# A minibinder against flagellar assembly factor FliW

A tryptophan on a strand of FliW, the flagellar assembly factor of Syntrophus aciditrophicus, marks the site where this 63-residue minibinder sits. The binder's second helix ends against that ring, its first helix lies across neighbouring surface, and its N-terminal loop pairs with a target strand.

Target sequence: MKISTTRFGMIEISESDIILMRRGILGFEESKKYALLYQDVKNPFLWFQSLDDGATAFVVIDPFLLQPYYQPELNDDTLEKLEIDNPEDVALMVIVSIRSNPVLLTANLRAPIVINAAKKKACQVVLEDSRFPIRYDILKNREFLLGGHCYEISATAP

Starting binder: GPKAEVVVAGNKPEGIGELRRQLRKLIEEKLKEYPNPDDPDVIAEVFREVMIEQALEVLKVMQ

The two are predicted to dock like this:
Amino acid sequence: MKISTTRFGMIEISESDIILMRRGILGFEESKKYALLYQDVKNPFLWFQSLDDGATAFVVIDPFLLQPYYQPELNDDTLEKLEIDNPEDVALMVIVSIRSNPVLLTANLRAPIVINAAKKKACQVVLEDSRFPIRYDILKNREFLLGGHCYEISATAP
Amino acid sequence: GPKAEVVVAGNKPEGIGELRRQLRKLIEEKLKEYPNPDDPDVIAEVFREVMIEQALEVLKVMQ
């Protein structure tokens, strides 16, 4: 599949990499087909690019990079709608807001995009637990220190 | 042409695992600039610096 995008020009997406939204992003429910894109492998921010509208894309990040113990409860309707057979097939992404002057980075930890990576189906899920923040301040993150392996670089014992 | 490539959202760690590994590498390189790279306060500051740098690169693409 080839699509013209506002930010990346013409891109080619193989059929197996198309992610089908079963419950769309709030305010963008007409966009059903997406792909995850990166520009630079060193950059943890990804683009969740609509394939139905080349002008629509969201900056996303794996919430595990921010909070290694991020474990939202997924209800049975979500599990059934995404046809999740194996928990290991679940990937989570959260939408990030980026502003400058000063730099402000926030992540919506209350409304993850839940992806069945095996079946390439996804939903945006609004979590019922209001303790998950909508505007999590990435720059005040200290939970990265609790994740175990990433920061315990060459000095970490098993 | 444009430099966007597909992340394989398949079984970890083929796509996302590589991105996580590269973030770790960026943090490791920055930590070398500090005398106490194992200090949690130093690690938190380096994480902040890396996230700002990477976010500014994303802003260059945003129109």
């Amino acid at each position: 599949m080839k699509i013209s995008t506002t930010r990346f020009g013409m891109i080619e997406i193989s059929e197996s990499d198309i992610i089908l939204m079963r419950r769309g992003i709030l305010g963008f429910e007409e966009s059903k087909k997406y792909a995850l894109l990166y520009q630079d492998v060193k950059n943890p921010f990804l683009w969740f690019q609509s394939l139905d509208d080349g002008a629509t894309a969201f900056v996303v990040i794996d919430p595990f990079l921010l909070q290694p113990y991020y474990q939202p409860e997924l209800n049975d309707d979500t599990l059934e709608k995404l046809e999740i057979d194996n928990p290991e097939d679940v990937a989570l992404m959260v939408i990030v807001s980026i502003r400058s002057n000063p730099v402000l980075l926030t992540a919506n930890l209350r409304a993850p995009i839940v992806i069945n990576a095996a079946k390439k189906k996804a939903c945006q899920v609004v979590l019922e637990d209001s303790r998950f923040p909508i505007r999590y301040d990435i720059l005040k993150n200290r939970e990265f220190l609790l994740g175990g392996h990433c920061y315990e670089i060459s000095a970490t014992a098993p | 042409g444009p430099k966007a490539e597909v992340v394989v959202a398949g079984n970890k760690p083929e796509g996302i695992g590589e991105l996580r590994r590269q973030l770790r590498k960026l943090i490791e390189e920055k930590l070398k600039e500090y005398p106490n790279p194992d200090d949690p306060d130093v690690i938190a500051e380096v994480f902040r610096e890396v996230m700002i740098e990477q976010a500014l690169e994303v802003l260059k693409v945003m129109q």

Nothing here is measured in a laboratory: the structures are predicted, and each outcome is judged by the prediction model's score for the interface. All mutations are in the binder, and each trial is built on and compared with the baseline, the best design so far.

## 1. Positions 6 and 54

V to I at position 6 and Q to H at position 54 give a design that is inferior by the score. Loop residue 6 moves from target D17 to F8, L37, Y38 and Q39 as the strand pairing slides by two residues. In the second helix, H54 trades a side-chain hydrogen bond with target N43 for one to the K42 backbone. This trial cannot separate the two effects, and neither mutation is kept.

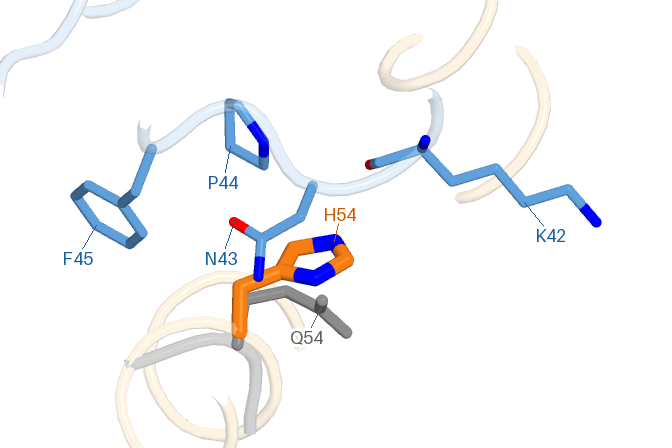
Q to H at position 54, with the old side chain gray, the new one orange, and target K42, N43, P44 and F45 blue. Each close-up shows one of several predicted models, with close polar atoms joined by dashes; the text counts only contacts that most of the models share.

## 2. Positions 2, 6, 22 and 55

This trial combines P to F at position 2, V to L at position 6, Q to W at position 22 and A to Q at position 55. It is far inferior by the score and is discarded. The model cannot place the binder reliably, so the new contacts are unknown. Binder A55 originally rests against target I98 and L105, where glutamine might fit poorly, but any of the mutations could contribute.

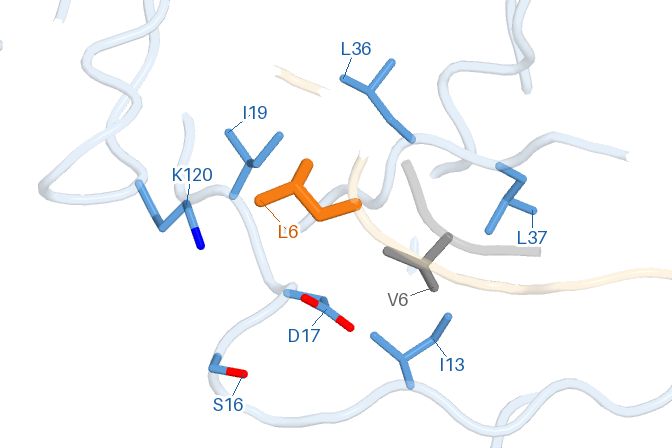
V to L at position 6, with target I13, D17, L36 and L37.

## 3. Positions 16, 19, 48 and 59

With I to H at position 16, L to V at position 19, R to L at position 48 and L to S at position 59, the design is far inferior by the score. No trustworthy complex emerges. In the baseline, which stands, binder I16 meets target M93, binder L19 meets V41 and L46, and binder L59 meets I98. Weakening several nonpolar contacts at once is a plausible cause.

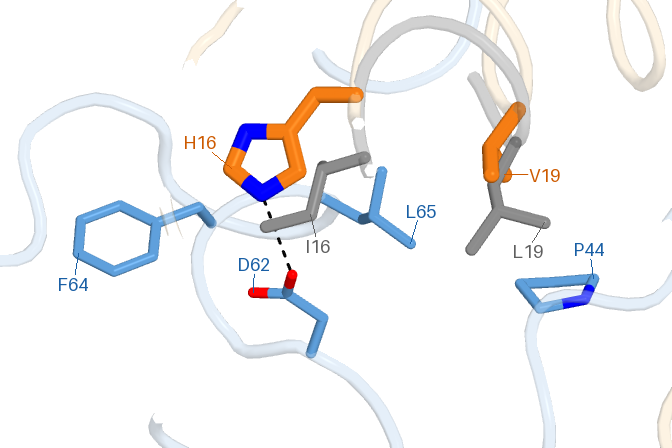
I to H at position 16 and L to V at position 19 near target P44, D62, F64 and L65, with the old binder overlaid on the new pose.

## 4. Positions 28 and 59

E to W at position 28 and L to M at position 59 leave the score about level. On the first helix, W28 reaches target I153, A157 and P158, where the glutamate has no steady partner. Binder M59 keeps target I98 and adds S100, and the pose shifts. The added packing brings no net gain, so both mutations are dropped.

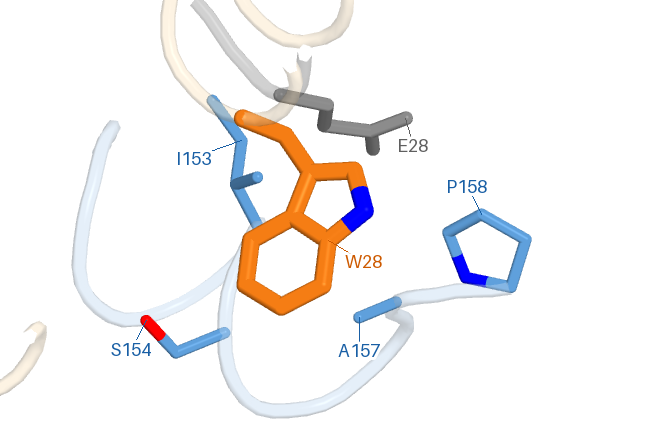
E to W at position 28, with target I153, S154, A157 and P158.

## 5. Positions 15, 26, 56 and 61

The mutations are G to I at position 15, L to M at position 26, L to E at position 56 and V to I at position 61. Together they are slightly superior by the score and form the new baseline. In the first helix, I15 gives its position a contact with target Y38, and M26 settles against target K42, which leucine only grazes. Binder E56 and I61 keep their predecessors' partners. The new packing may explain the gain, though no mutation is isolated.

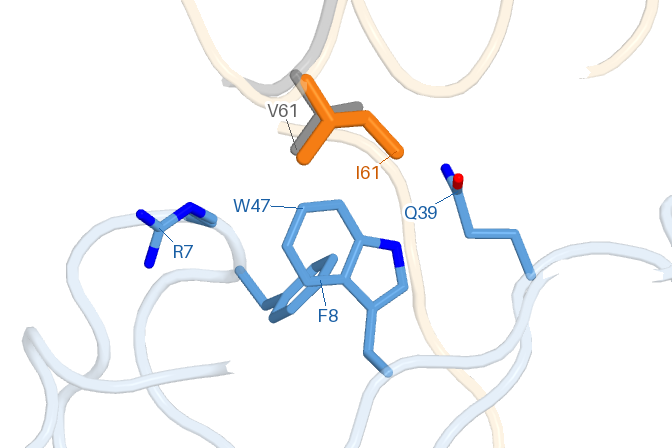
V to I at position 61, with target R7, F8, Q39 and W47.

## 6. Position 19

L to K at position 19 is slightly superior by the score and is carried forward. This first-helix leucine lies against target V41 and L46. The lysine touches target Y38, P44 and L46 and hydrogen bonds to the backbone of D40, V41 and N43. Its carbon chain probably preserves the packing while its polar tip satisfies carbonyls in the target loop.

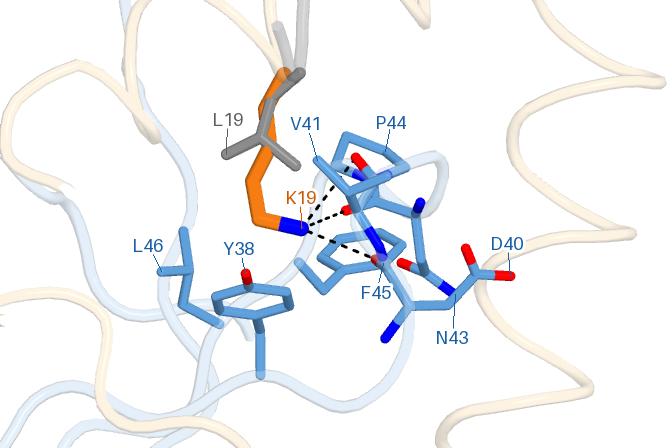
L to K at position 19, with target Y38, D40, V41, N43, P44 and L46.

## 7. Positions 9, 40, 54 and 61

A to M at position 9, P to E at position 40, Q to K at position 54 and I to V at position 61 roughly tie with the baseline, which stays. Binder M9 leaves the pairing with target L36 for D17, I19, A117 and K120. Binder E40 gains a salt bridge to target R142, while K54 loses the side-chain bond to target N43 and V61 loses target Q39. Gains and losses may cancel.

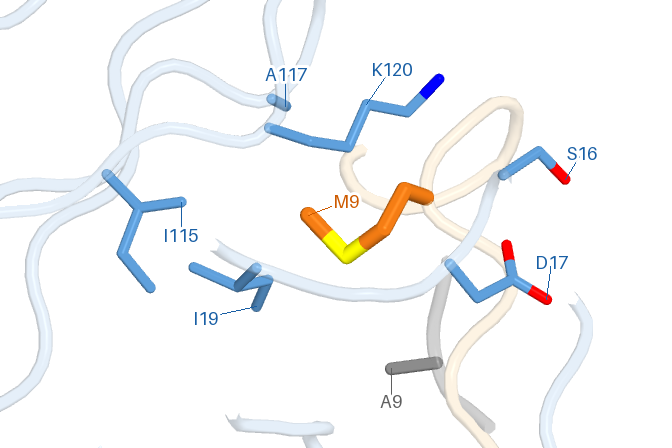
A to M at position 9 near target D17, I19, A117 and K120, with the old binder overlaid on the new pose.

## 8. Positions 43 and 58

Pairing I to W at position 43 with V to K at position 58, both in the second helix, proves far inferior by the score. Binder I43 rests on target F144 and L145, whereas tryptophan only brushes L145. Binder K58 bonds to the target F45 backbone but loses I98, and the pose shifts. A charge among target F45, W47 and V59 is likely costly, although it is not tested alone. Both mutations are discarded.

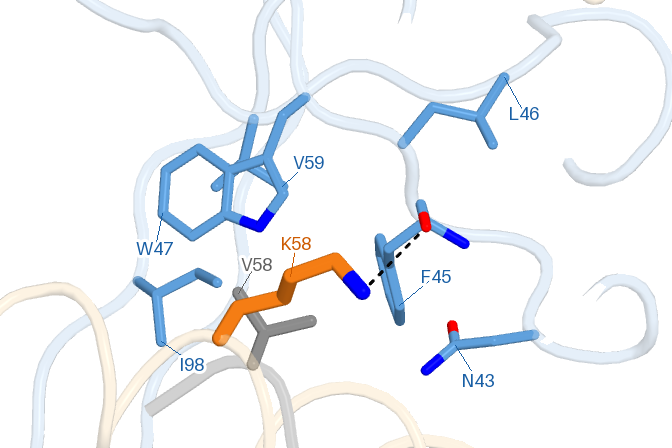
V to K at position 58, with target F45, L46, W47, V59 and I98.

## 9. Position 54

Q to K at position 54, now alone, makes no real difference to the score and is not kept. Lysine retains the backbone hydrogen bond to target N43 and the packing against N43, P44 and F45. It lacks glutamine's side-chain hydrogen bond, which therefore seems dispensable.

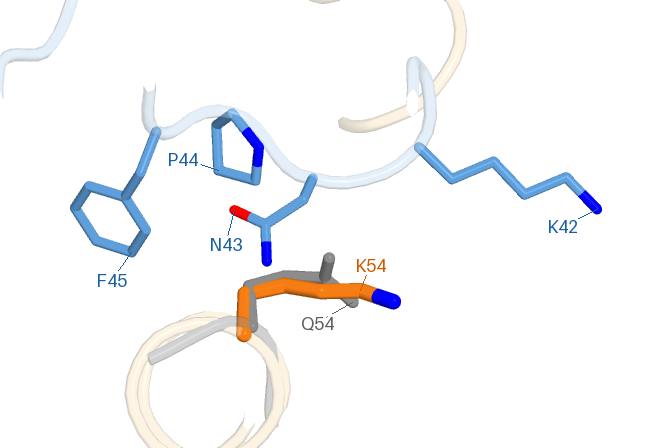
Q to K at position 54, with target K42, N43, P44 and F45.

## 10. Position 2

After P to L at position 2, the score is essentially unchanged, and the baseline stays. Proline skims target Q39 and leucine skims target R7, suggesting that this side chain near the binder's tip contributes little.

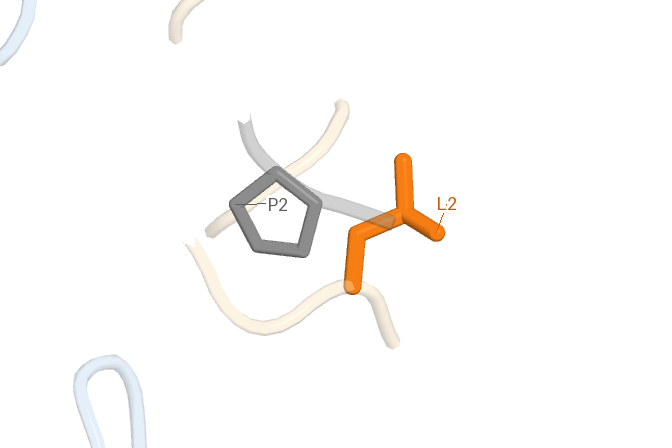
P to L at position 2, with the old binder overlaid on the new pose and no target residue near enough to draw.

## 11. Position 24

R to S at position 24 scores on a par with the baseline and is not adopted. The first-helix arginine has only glancing contact with target G147 and G148, as serine does with target L145, L146 and G147. The position appears peripheral.

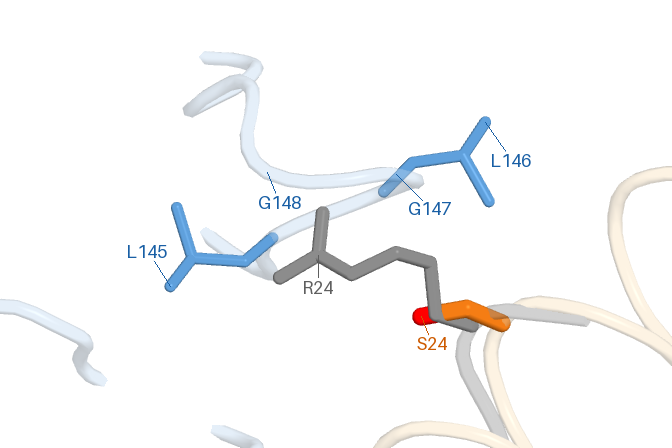
R to S at position 24, with target L145, L146, G147 and G148.

## 12. Positions 6, 10, 48 and 62

V to M at position 6, G to W at position 10, R to M at position 48 and M to D at position 62 are together far inferior by the score, and none is kept. The pose shifts: binder M6 moves from target F8, L37 and Y38 to D17, A35 and L36, and binder W10 lands on target D89 and A117. Binder M48 still meets target L139, but D62 gives up methionine's packing against target W47 and I98. That loss or the displaced loop could be responsible.

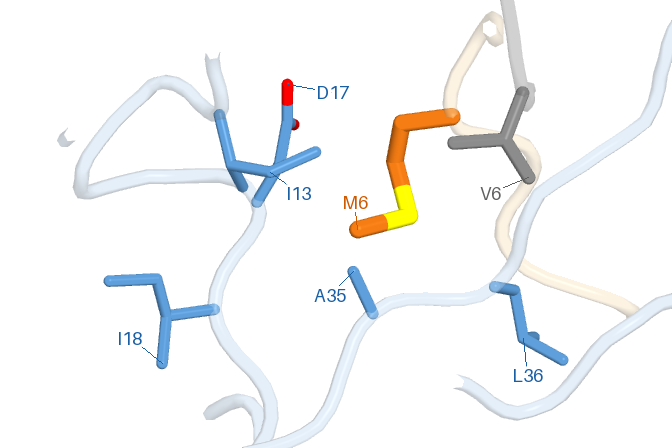
V to M at position 6 near target D17, A35 and L36, with the old binder overlaid on the new pose.

## 13. Position 19

K to Q at position 19 comes out about even by the score, so lysine stays. Glutamine lies against target V41, P44 and L46 and bonds to the backbone of N43 and P44, in place of D40, V41 and N43. This suggests that donating hydrogen bonds matters more here than carrying a charge.

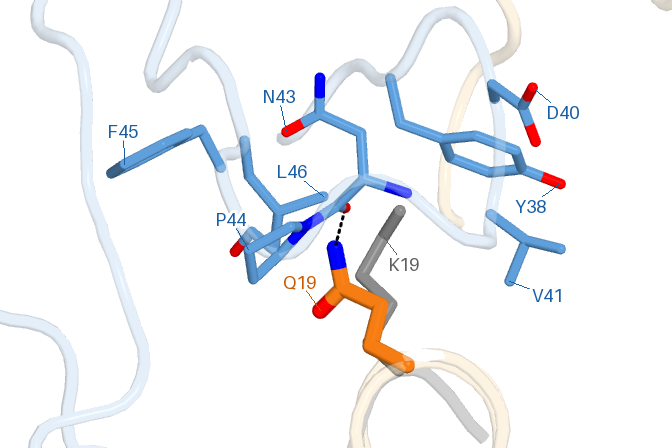
K to Q at position 19, with target D40, V41, N43, P44 and L46.

## 14. Positions 10 and 41

G to H at position 10 with D to W at position 41 is inferior by the score and is set aside. Binder H10, like the glycine, makes only faint contact. In the second helix, W41 abandons the salt bridge with target R142 for target A157 and P158, and the pose shifts. Either the lost charge pair or the loss of glycine's flexibility may account for the drop.

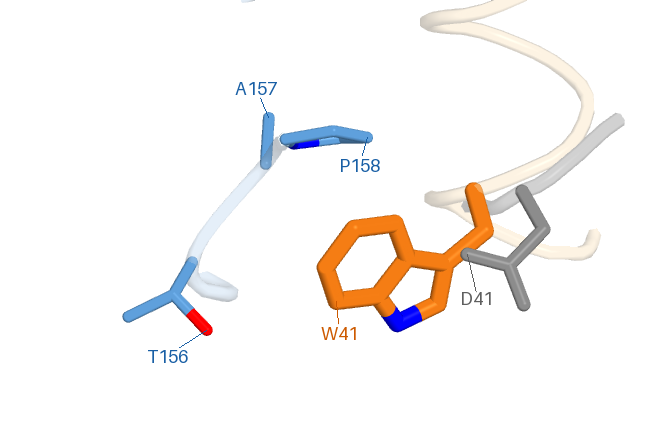
D to W at position 41 near target T156, A157 and P158, with the old binder overlaid on the new pose.

## 15. Positions 9 and 12

A to L at position 9 and K to I at position 12 yield a design that is superior by the score and becomes the baseline. Binder L9 keeps its backbone pairing with target L36 and extends its packing from L36 and Y38 to L37 and L46. At the start of the first helix, I12 meets target L36, A117 and K120, where lysine has no steady contact. The pair seems to cover more nonpolar surface, though each one's share is unknown.

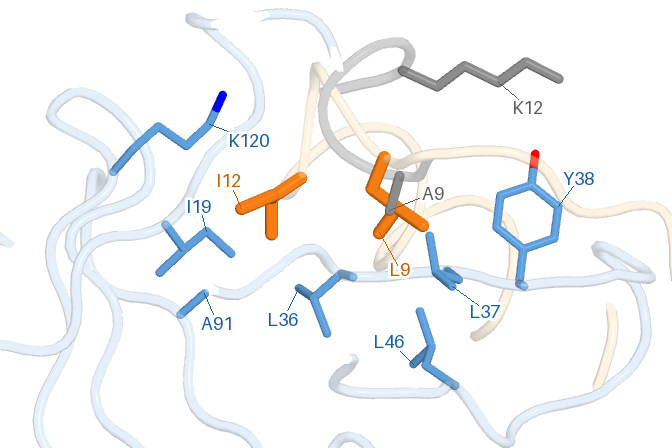
A to L at position 9 and K to I at position 12, with target L36, L37, Y38, L46 and K120.

## 16. Position 54

On its own, Q to H at position 54 leaves the score about where it is, and glutamine stays. Histidine again swaps the side-chain bond with target N43 for one to the K42 backbone while preserving the packing. This points to position 6 as the likelier cause in trial 1, although the baselines differ.

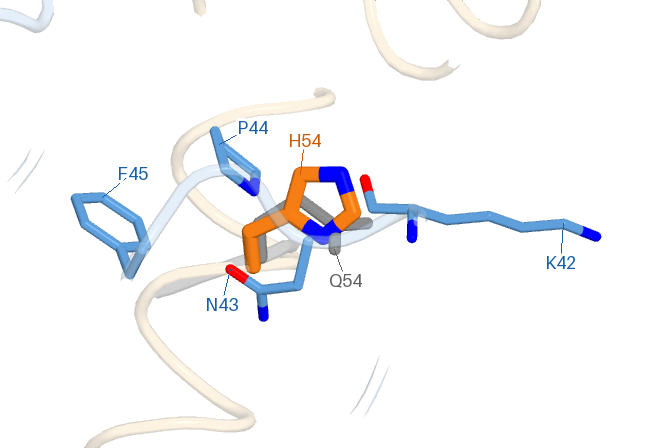
Q to H at position 54, with target K42, N43, P44 and F45.

## 17. Positions 16 and 54

I to M at position 16 and Q to T at position 54 are neutral by the score and are not retained. Binder M16 adds target A91 to D62 and M93. Binder T54 loses the side-chain bond to target N43 but keeps the backbone bond and packing, further evidence of a tolerant position.

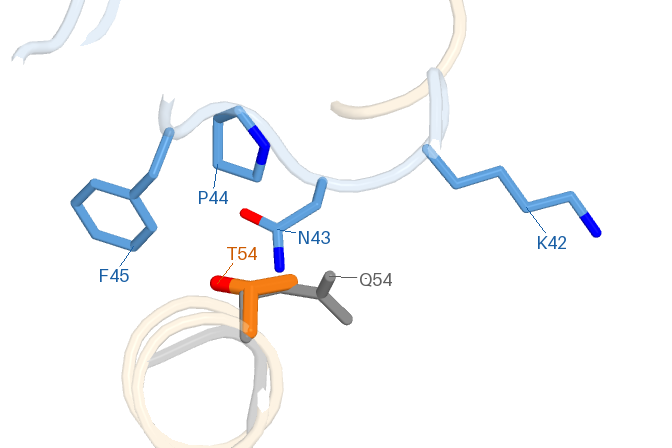
Q to T at position 54, with target K42, N43, P44 and F45.

## 18. Position 10

With G to S at position 10, the score holds roughly steady, and glycine remains. Serine keeps the backbone hydrogen bond to target K120 and adds a bond to D17. The contacts do not explain why that addition earns nothing.

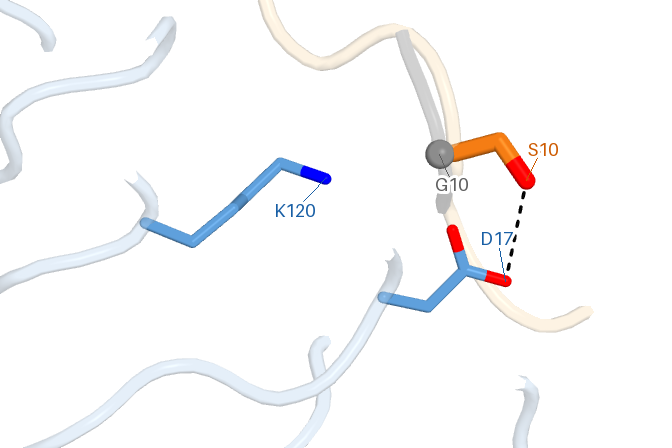
G to S at position 10, with target D17 and K120.

## 19. Positions 20 and 62

R to W at position 20 plus M to E at position 62 is inferior by the score, and neither is kept. Binder W20 retains target F64 and L65 and reaches G148, H149 and C150, but the salt bridge to target D62 becomes a hydrogen bond. Binder E62 pairs with target R7 and still touches W47, yet loses I98. The new contacts apparently fail to repay one or both losses.

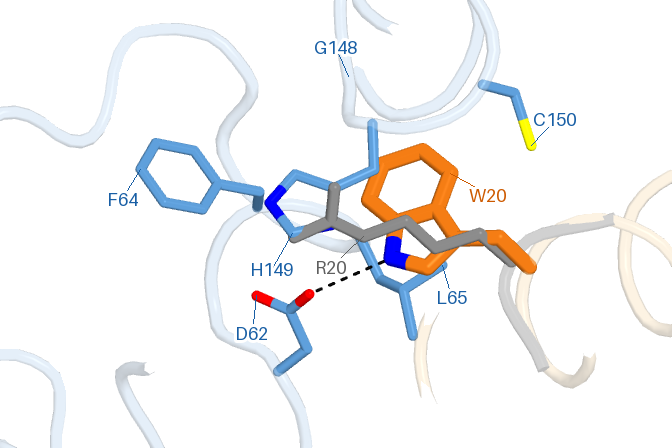
R to W at position 20, with target D62, F64, L65, G148, H149 and C150.

## The resulting design

The best design comes from trial 15 and is far superior to the start by the score, with a confidently predicted interface. It carries the mutations of trials 5, 6 and 15, giving binder L9, I12, I15, K19, M26, E56 and I61.

Final binder: GPKAEVVVLGNIPEIIGEKRRQLRKMIEEKLKEYPNPDDPDVIAEVFREVMIEQAEEVLKIMQ

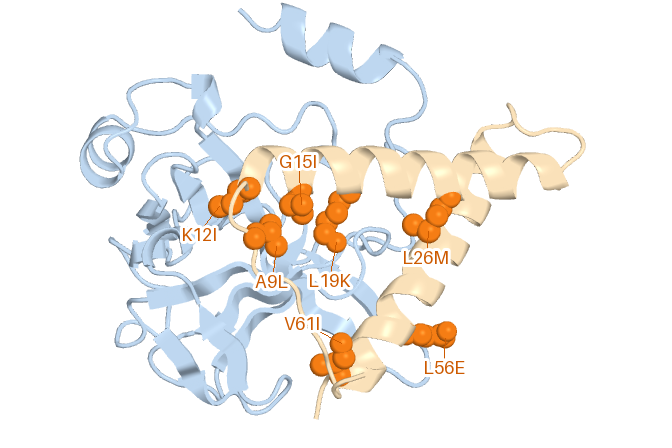
The final complex, with the target pale blue, the binder pale orange and side chains that differ from the start as orange spheres.

## What FliW wants from a binder

The predictions favor a loop that pairs with the target strand, binder V7 with target Y38 and binder L9 with target L36, surrounded by nonpolar side chains at binder positions 9, 12 and 15. At position 19 they slightly favor a long hydrogen-bond donor, lysine or glutamine, that reaches the target backbone around N43.

In the modelled complex, binder M51, A55, V58, L59, I61 and M62 cover a hydrophobic surface that includes target F45, W47 and I98. Salt bridges join binder R20 to target D62 and binder D41 to target R142. Binder positions 2, 24 and 54 tolerate the single substitutions tried, and position 10 accepts serine.

The predictions argue against a charge at binder position 58 or 62, a bulky ring at position 10, and tryptophan in place of either salt-bridging binder residue, although each warning comes from combined mutations. No trial that brings a tryptophan to the target's C-terminal tail improves the score. The favored course is to preserve the hydrophobic contacts around target W47 and build nonpolar packing around target L36 and Y38.